# An antibody Fv against an archaeal plasmid stabilization protein

Target, an archaeal plasmid stabilization protein or possibly one domain of it: MRYNVLISKTARRTLENLQEKDKQRIISKLKELTNNPGKRRTKMNIKKLRDTDPTLYRLRVGDFRVIYAIIGDEVKVTEIMHRGKNYRGY

Starting antibody Fv: VH: EVKLVESGGGLVKPGGSLKLSCTASGITFEDFWMSWVRQIPEKRLEWVASIHYNSNIYYPDSVKGRFTISRDNVRNILYLQMSSLRSEDTALYYCARGKSLDYWGQGTLVTVSS VL: DIVMTQAAFSNPVTLGTSASISCRSTKSLDEIQALFSMYWYLQKPGQSPQLLIYQLDNRASGVPDRFSSSGSGTDFTLRISRVEAEDVGVYYCAQLLEDLWTFGGGTKLEIK

Predicted complex (target, then binder):
Amino acid sequence: MRYNVLISKTARRTLENLQEKDKQRIISKLKELTNNPGKRRTKMNIKKLRDTDPTLYRLRVGDFRVIYAIIGDEVKVTEIMHRGKNYRGY
Amino acid sequence: EVKLVESGGGLVKPGGSLKLSCTASGITFEDFWMSWVRQIPEKRLEWVASIHYNSNIYYPDSVKGRFTISRDNVRNILYLQMSSLRSEDTALYYCARGKSLDYWGQGTLVTVSS
Amino acid sequence: DIVMTQAAFSNPVTLGTSASISCRSTKSLDEIQALFSMYWYLQKPGQSPQLLIYQLDNRASGVPDRFSSSGSGTDFTLRISRVEAEDVGVYYCAQLLEDLWTFGGGTKLEIK
Repeated sequence: MRYNVLISKTARRTLENLQEKDKQRIISKLKELTNNPGKRRTKMNIKKLRDTDPTLYRLRVGDFRVIYAIIGDEVKVTEIMHRGKNYRGY
Repeated sequence: EVKLVESGGGLVKPGGSLKLSCTASGITFEDFWMSWVRQIPEKRLEWVASIHYNSNIYYPDSVKGRFTISRDNVRNILYLQMSSLRSEDTALYYCARGKSLDYWGQGTLVTVSS
Repeated sequence: DIVMTQAAFSNPVTLGTSASISCRSTKSLDEIQALFSMYWYLQKPGQSPQLLIYQLDNRASGVPDRFSSSGSGTDFTLRISRVEAEDVGVYYCAQLLEDLWTFGGGTKLEIK
């Protein structure tokens, strides 16, 4: 099954403000979420987050984390954040 | 696999009403965005209505106020209630699945004529 | 109101050569908007439309890699390398913006 990747306004603004190299790296990985977005595999560092409603996933892309939900044929990216301190919720 | 079957089309006079149904199988229906798209006799495609899994509903101006999309997630049926029908509503009406419209039914024909 | 414009006919192509189908929108899309907004559908003779390309450049399931798509701003292009007889049909571009769909008028691909 192929998924539509959707990006929140917050995540879009983060992506637009990244240096071009990081932006393109993240876009490339987002396109890979069109297939099997819930499964960890080679070069796709995916983790299912516990104690979230709805269920959330995290994809690591270098120093960035991509947070998303899966529903129907959609992958809904809610946040893109730098790997930093104080992100204890996920 | 996934099947979408439209029904309820027919001949109706201008100003009349008609309710279309689309029965879905092979999917977790409640998780999918669902849409109606019509094909006008000149082979143009025109989007008519969408209903999200979160119950948000969208229409183009051409049908807003005249058409109502709804869904029954228990029976896996998508509906289109059409009222105040006009000759330009004559078309083959397709039901389509998902945000990408990745599966389409065979369509049900609606003819609006005196 | 957004209008999606396509020529009604492609230039006829010889089997095994390349074809391009153009689509122009009255709404200008930046790079990221285009990634999430543009779709292509194929309707073969006597069939329902089928998804070909979603979200600018992703091929739908079962679509061969000789199909590709690109574009931004107002101009979008579907390219078909090594055209085959089964590619005959009408190609529709479509745009999904703010949960509202707009379809182009369709371009009929013809084989010499």

The site combined strand residues of the target (Asn4 to Ile7, Ile71, Glu74, Lys76), nearby loops (Met1 to Tyr3, Gly72, Asp73) and a helical surface extending from Arg12 to Thr34. The heavy chain lay mainly against residues 71 to 76, while the light chain covered the helices and the first strand. Numbering ran sequentially along each chain, without an antibody numbering scheme.

All structures and binding changes were computational predictions, and none was checked by measurement. Each trial was compared with the parent sequence, the best design up to that point.

## The target's strands and adjoining loops

Trial 1 introduced heavy-chain G98L at a CDR-H3 glycine that only grazed the target's Asp73. Predicted binding was reduced. The complex could not be modelled with confidence, so its contacts were unknown, but the position may have had little room for a side chain.

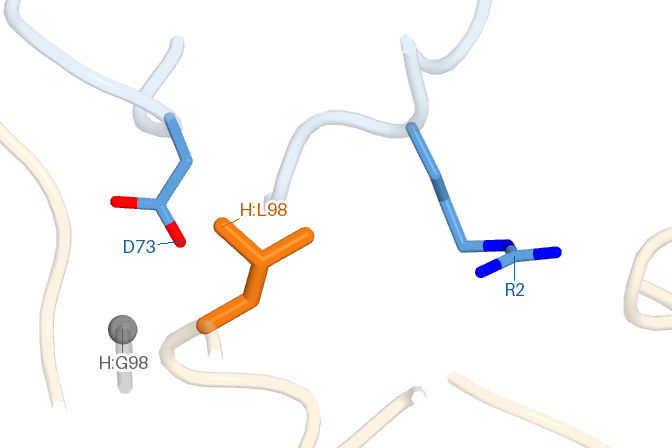
Heavy-chain G98L is shown near Arg2 and Asp73, with the old side chain gray, the new one orange and target residues blue. These views use one predicted model apiece and draw its polar contacts as dashes; the text counts only contacts that most of the models share.

Trial 2 combined light-chain F36G + R59G. Phe36 had rested on the target's Val5 and Ile7, whereas Arg59 had scarcely reached its Arg2. The pair reduced predicted binding and left no reliable binding pose. Removing an aromatic ring from a hydrophobic patch was a plausible cause, although the two effects could not be separated.

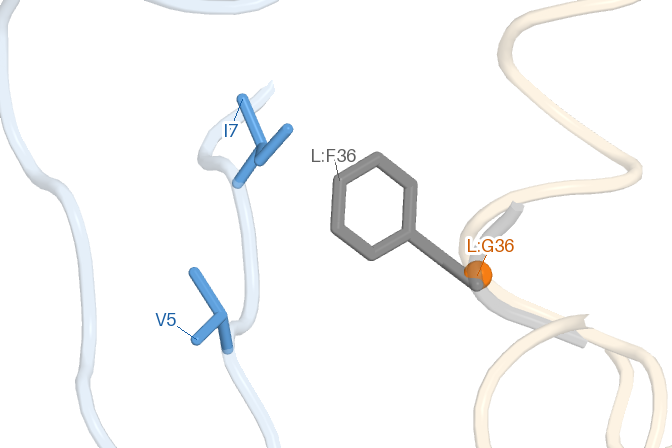
Light-chain F36G is shown with target Val5 and Ile7.

In trial 3, heavy-chain Y53F removed the hydroxyl from a tyrosine that packed against target Ile71 and Glu74 and hydrogen-bonded to Glu74 and Lys76. Predicted binding was reduced, and the arrangement of the complex became uncertain. Because phenylalanine retained the ring, the hydroxyl's polar bonds probably mattered.

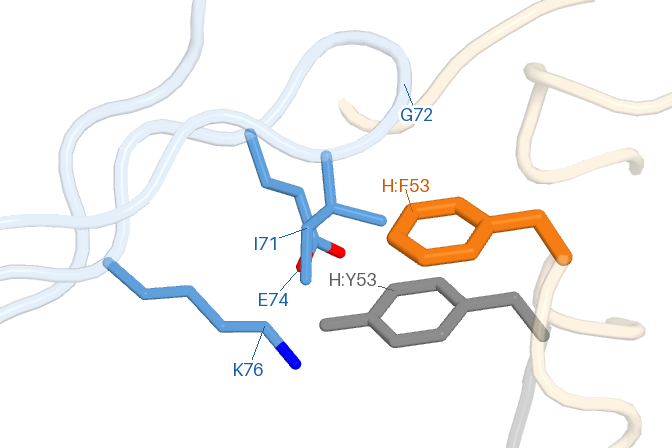
Heavy-chain Y53F is shown with target Ile71, Gly72, Glu74 and Lys76.

Trial 4 paired heavy-chain D31W + light-chain Y39R. The aspartate had lain against target Ile71, and the tyrosine had hydrogen-bonded to target Asn4. Predicted binding was essentially unchanged. Both replacements kept those contacts, and light-chain Gln33 came to rest on target Arg12. The mutations may each have been neutral or may have offset one another, and the starting sequence remained the parent.

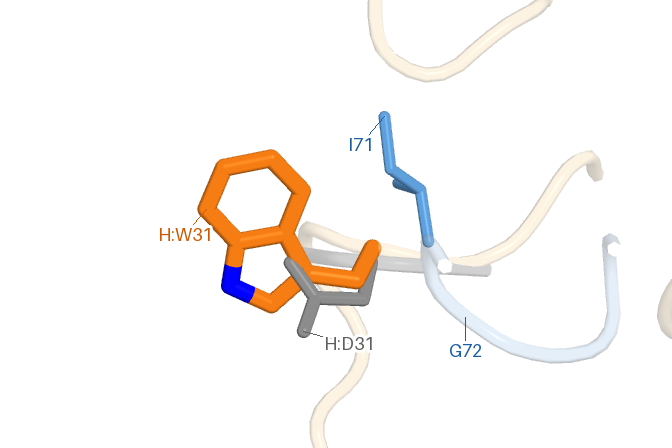
Heavy-chain D31W is shown with target Ile71 and Gly72.

## The heavy-chain loops around Asp73 and Glu74

Trial 5 made heavy-chain K99R. The lysine had packed against target Leu6 and Glu74, with a backbone hydrogen bond to Asp73. Predicted binding was greatly improved, and the mutation entered the parent sequence. Arginine preserved these contacts, added packing on Asn4 and formed a salt bridge with Glu74. Its longer reach and broad guanidinium group probably let it cover more of the strand surface while meeting the carboxylate.

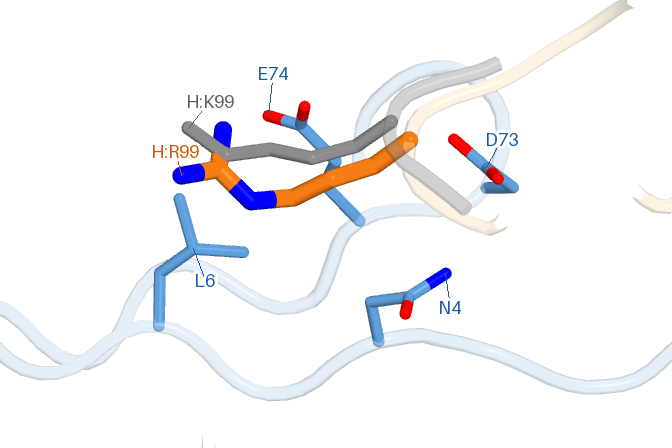
Heavy-chain K99R is shown with target Asn4, Leu6, Asp73 and Glu74.

Heavy-chain G98R, in trial 6, returned to the glycine at the margin of target Asp73. It reduced predicted binding. The arginine packed on Met1 and Asp73, and heavy-chain His52 and light-chain Gln33 also gained contacts. However, heavy-chain Asp31 lost target Ile71 and heavy-chain Tyr53 lost target Glu74. Together with the leucine result, this suggested that bulk here disturbed the fit of the surrounding loops.

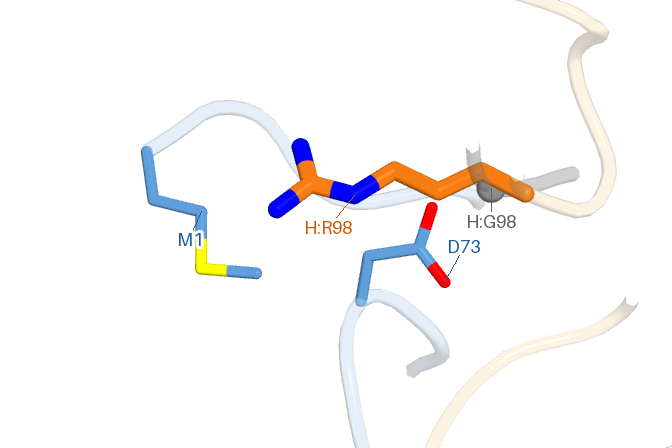
Heavy-chain G98R is shown with target Met1 and Asp73.

Trial 7 joined heavy-chain R99Y + light-chain S61D. Arg99 had contacted target Asn4, Leu6, Asp73 and Glu74, and Ser61 had hydrogen-bonded to target Arg2. Predicted binding was reduced. Tyr99 retained the packing and the backbone bond but could not form the Glu74 salt bridge, while Asp61 gained one with Arg2. Positive charge near Glu74 may have been worth more than the new ion pair, though neither mutation was tested alone.

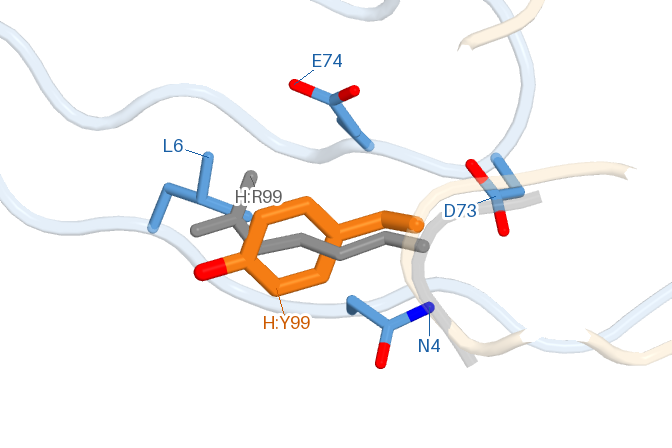
Heavy-chain R99Y is shown with target Asn4, Leu6, Asp73 and Glu74.

In trial 8, heavy-chain W33R replaced a CDR-H1 tryptophan that had only brushed target Glu74. The mutation improved predicted binding and was carried forward. Arg33 formed a salt bridge with Glu74, while heavy-chain Arg99 gave up its own and heavy-chain Tyr53 lost contact with that glutamate. Glu74 thus changed partners, and position 33 may simply have offered a better approach to its charge.

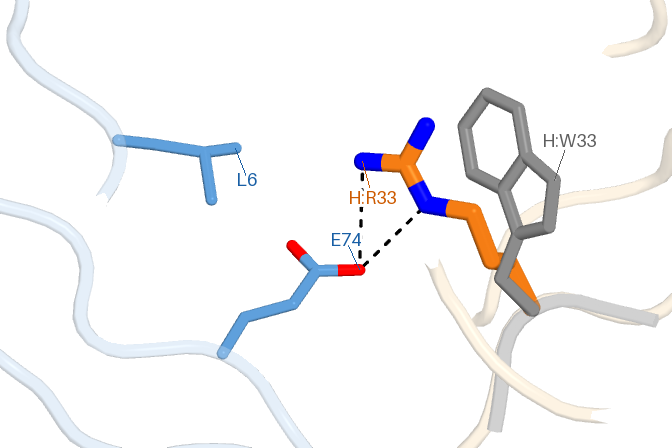
Heavy-chain W33R is shown with target Leu6 and Glu74.

Trial 9 tested heavy-chain F32Y at a ring that lay across target Met1, Gly72 and Asp73. It left predicted binding about unchanged and was not retained. Tyrosine covered the same residues, and its hydroxyl found no bonding partner on the target, so the ring appeared to be the useful feature.

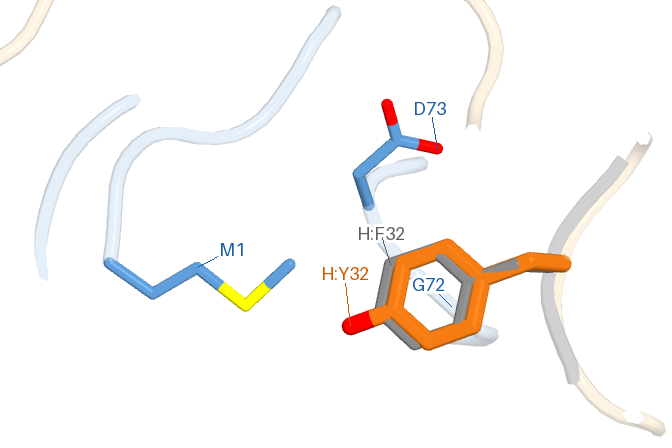
Heavy-chain F32Y is shown with target Met1, Gly72 and Asp73.

Trial 10 brought together heavy-chain F32V + R33Y, replacing both that ring and the arginine paired with target Glu74. Predicted binding was sharply reduced. Val32 made no persistent contact, Tyr33 hardly reached Glu74, and heavy-chain Asp31 slipped off target Ile71, although heavy-chain Arg99 recovered its salt bridge. The loop probably suffered from losing packing and charge pairing together, with each mutation's share unknown.

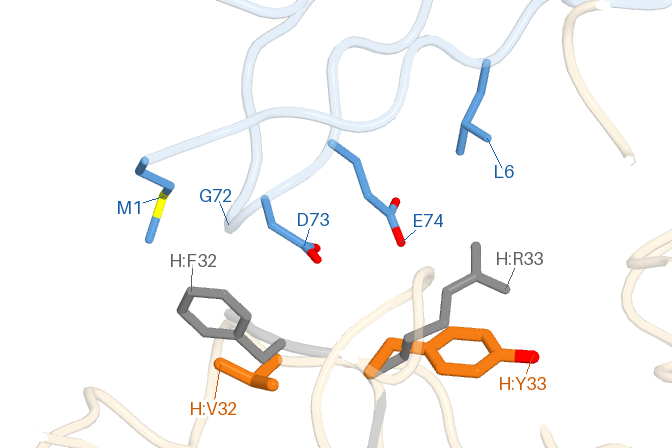
Heavy-chain F32V + R33Y is shown with target Met1, Leu6, Gly72, Asp73 and Glu74.

Heavy-chain D31Q followed in trial 11. In this parent sequence, the aspartate packed on target Ile71 and shared a backbone hydrogen bond with target Gly72. Predicted binding was virtually unchanged, and Asp31 stayed. Glutamine touched both residues only lightly, which suggested, in line with the earlier tryptophan variant, that this position was tolerant.

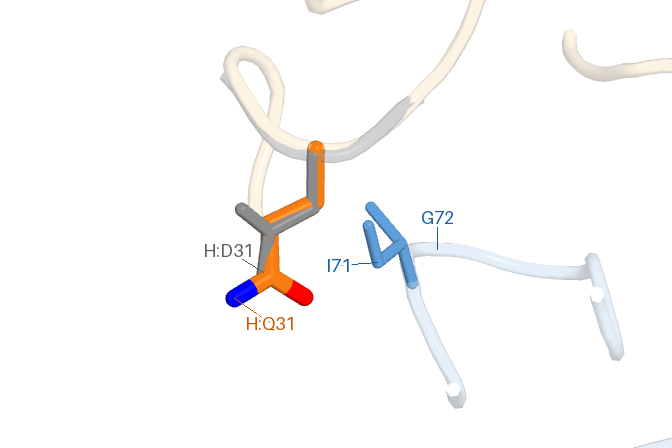
Heavy-chain D31Q is shown with target Ile71 and Gly72.

## The light-chain face and neighbouring heavy-chain loops

Trial 12 applied light-chain Y39R alone, at the tyrosine hydrogen-bonded to target Asn4. Predicted binding was reduced. Arginine kept that bond, but target Glu74 switched from heavy-chain Arg33 back to heavy-chain Arg99 and Tyr53. The mutation may have unsettled the arrangement introduced by W33R. That would fit the neutral result of trial 4, whose parent lacked Arg33, although that trial also included D31W.

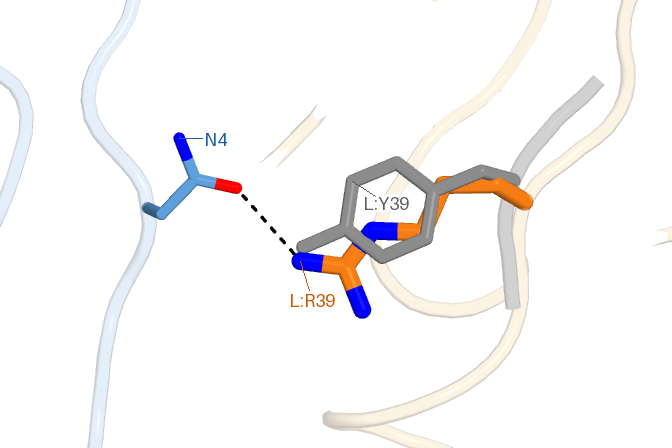
Light-chain Y39R is shown with target Asn4.

In trial 13, light-chain D30L replaced an aspartate that formed a salt bridge with target Arg12 but also sat near the like-charged Glu16. The exchange reduced predicted binding. Leucine merely skimmed Glu16, and neighbouring light-chain Glu31 lost its salt bridge with target Lys23. Ion pairing along this helical surface apparently outweighed any relief from repulsion.

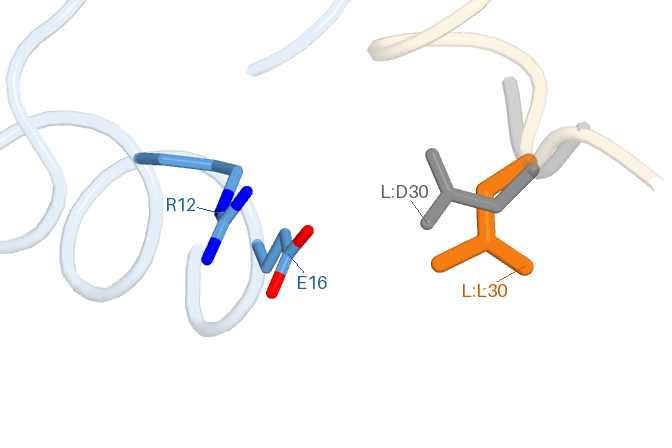
Light-chain D30L is shown with target Arg12 and Glu16.

Trial 14 reversed a charge with light-chain R59E, at a residue in only glancing contact with target Arg2. Predicted binding was reduced. The glutamate remained just as marginal and formed no salt bridge, so the contacts did not explain the loss.

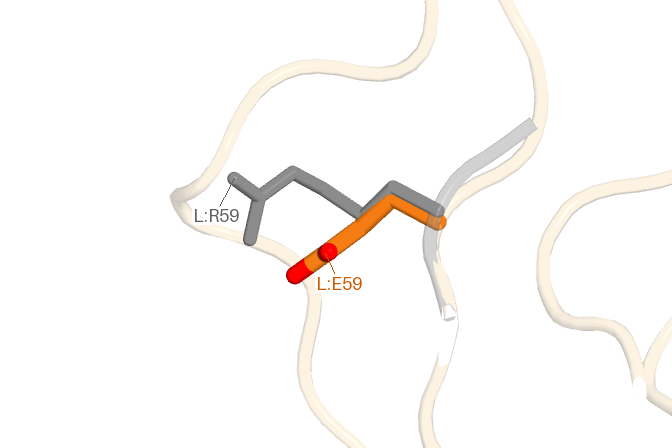
Light-chain R59E is shown, with no target residue near enough to be drawn.

Trial 15 combined heavy-chain N54D + light-chain I32L. Asn54 had made no lasting contact with the target, while Ile32 had packed on its Arg12 and Leu15. Predicted binding was improved, and both mutations joined the parent sequence. Leu32 kept those contacts and also reached Ile27, Asp54 stayed clear of the target, and heavy-chain Arg33 gained packing on Glu74. Leucine's different branching may have suited the hydrophobic patch better, but an indirect contribution from Asp54 could not be excluded.

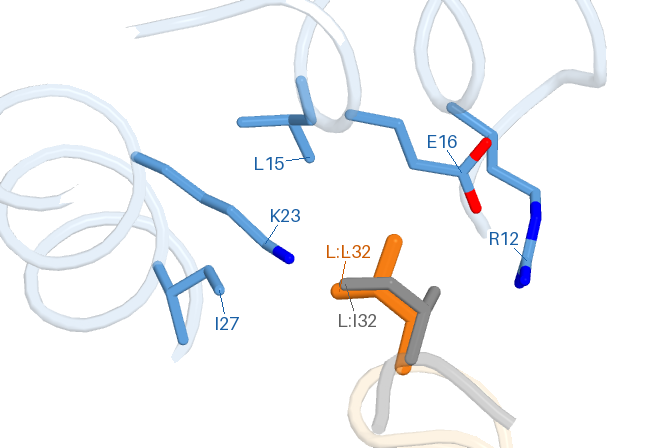
Light-chain I32L is shown with target Arg12, Leu15, Glu16, Lys23 and Ile27.

Trial 16 made heavy-chain S100L + light-chain F36D. Ser100 had hydrogen-bonded to target Asp73 through both side chain and backbone, and Phe36 had covered target Val5 and Ile7. The reduction in predicted binding was large. Leu100 packed on Arg2, Tyr3, Asn4 and Asp73 but kept only the backbone bond. Asp36 left the hydrophobic patch and paired with Arg12, which light-chain Asp30 lost as a partner. Other contacts also shifted. The new ones evidently did not compensate for the lost ring and hydroxyl, whose separate costs remained unresolved.

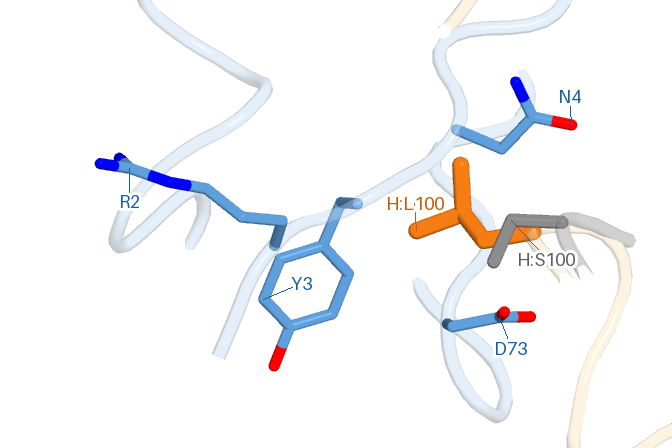
Heavy-chain S100L is shown with target Arg2, Tyr3, Asn4 and Asp73.

## The complete interface

The best design came from trial 15 and carried heavy-chain W33R + N54D + K99R and light-chain I32L. Its predicted binding was greatly improved over the start. The interface was modelled with confidence, with heavy-chain Tyr53 again bonded to both target Glu74 and Lys76.

Final sequence: VH: EVKLVESGGGLVKPGGSLKLSCTASGITFEDFRMSWVRQIPEKRLEWVASIHYDSNIYYPDSVKGRFTISRDNVRNILYLQMSSLRSEDTALYYCARGRSLDYWGQGTLVTVSS VL: DIVMTQAAFSNPVTLGTSASISCRSTKSLDELQALFSMYWYLQKPGQSPQLLIYQLDNRASGVPDRFSSSGSGTDFTLRISRVEAEDVGVYYCAQLLEDLWTFGGGTKLEIK

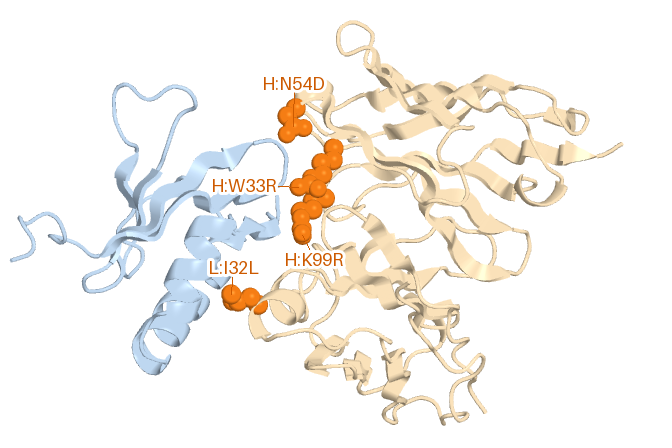
The whole final complex is shown with the target pale blue, the binder pale orange and side chains that differ from the start as orange spheres.

## What the target asked of a binder

On the heavy chain, the predictions favored arginine at 33 to pair with target Glu74, arginine at 99 to span Asn4, Leu6 and Glu74, and tyrosine at 53 to bond with Glu74 and Lys76. They also favored a small residue at 98, and were consistent with an aromatic ring at 32 and serine at 100. Position 31 appeared permissive.

On the light chain, they favored aspartate at 30 opposite target Arg12, tyrosine at 39 beside Asn4, and retention of Arg59. Paired mutations gave less direct support for leucine at 32 against Leu15 and Ile27, and for phenylalanine at 36 over Val5 and Ile7.

The predictions argued against crowding heavy-chain position 98, removing the heavy-chain Tyr53 hydroxyl, or exchanging hydrophobic packing for a charge that competed with an existing salt bridge.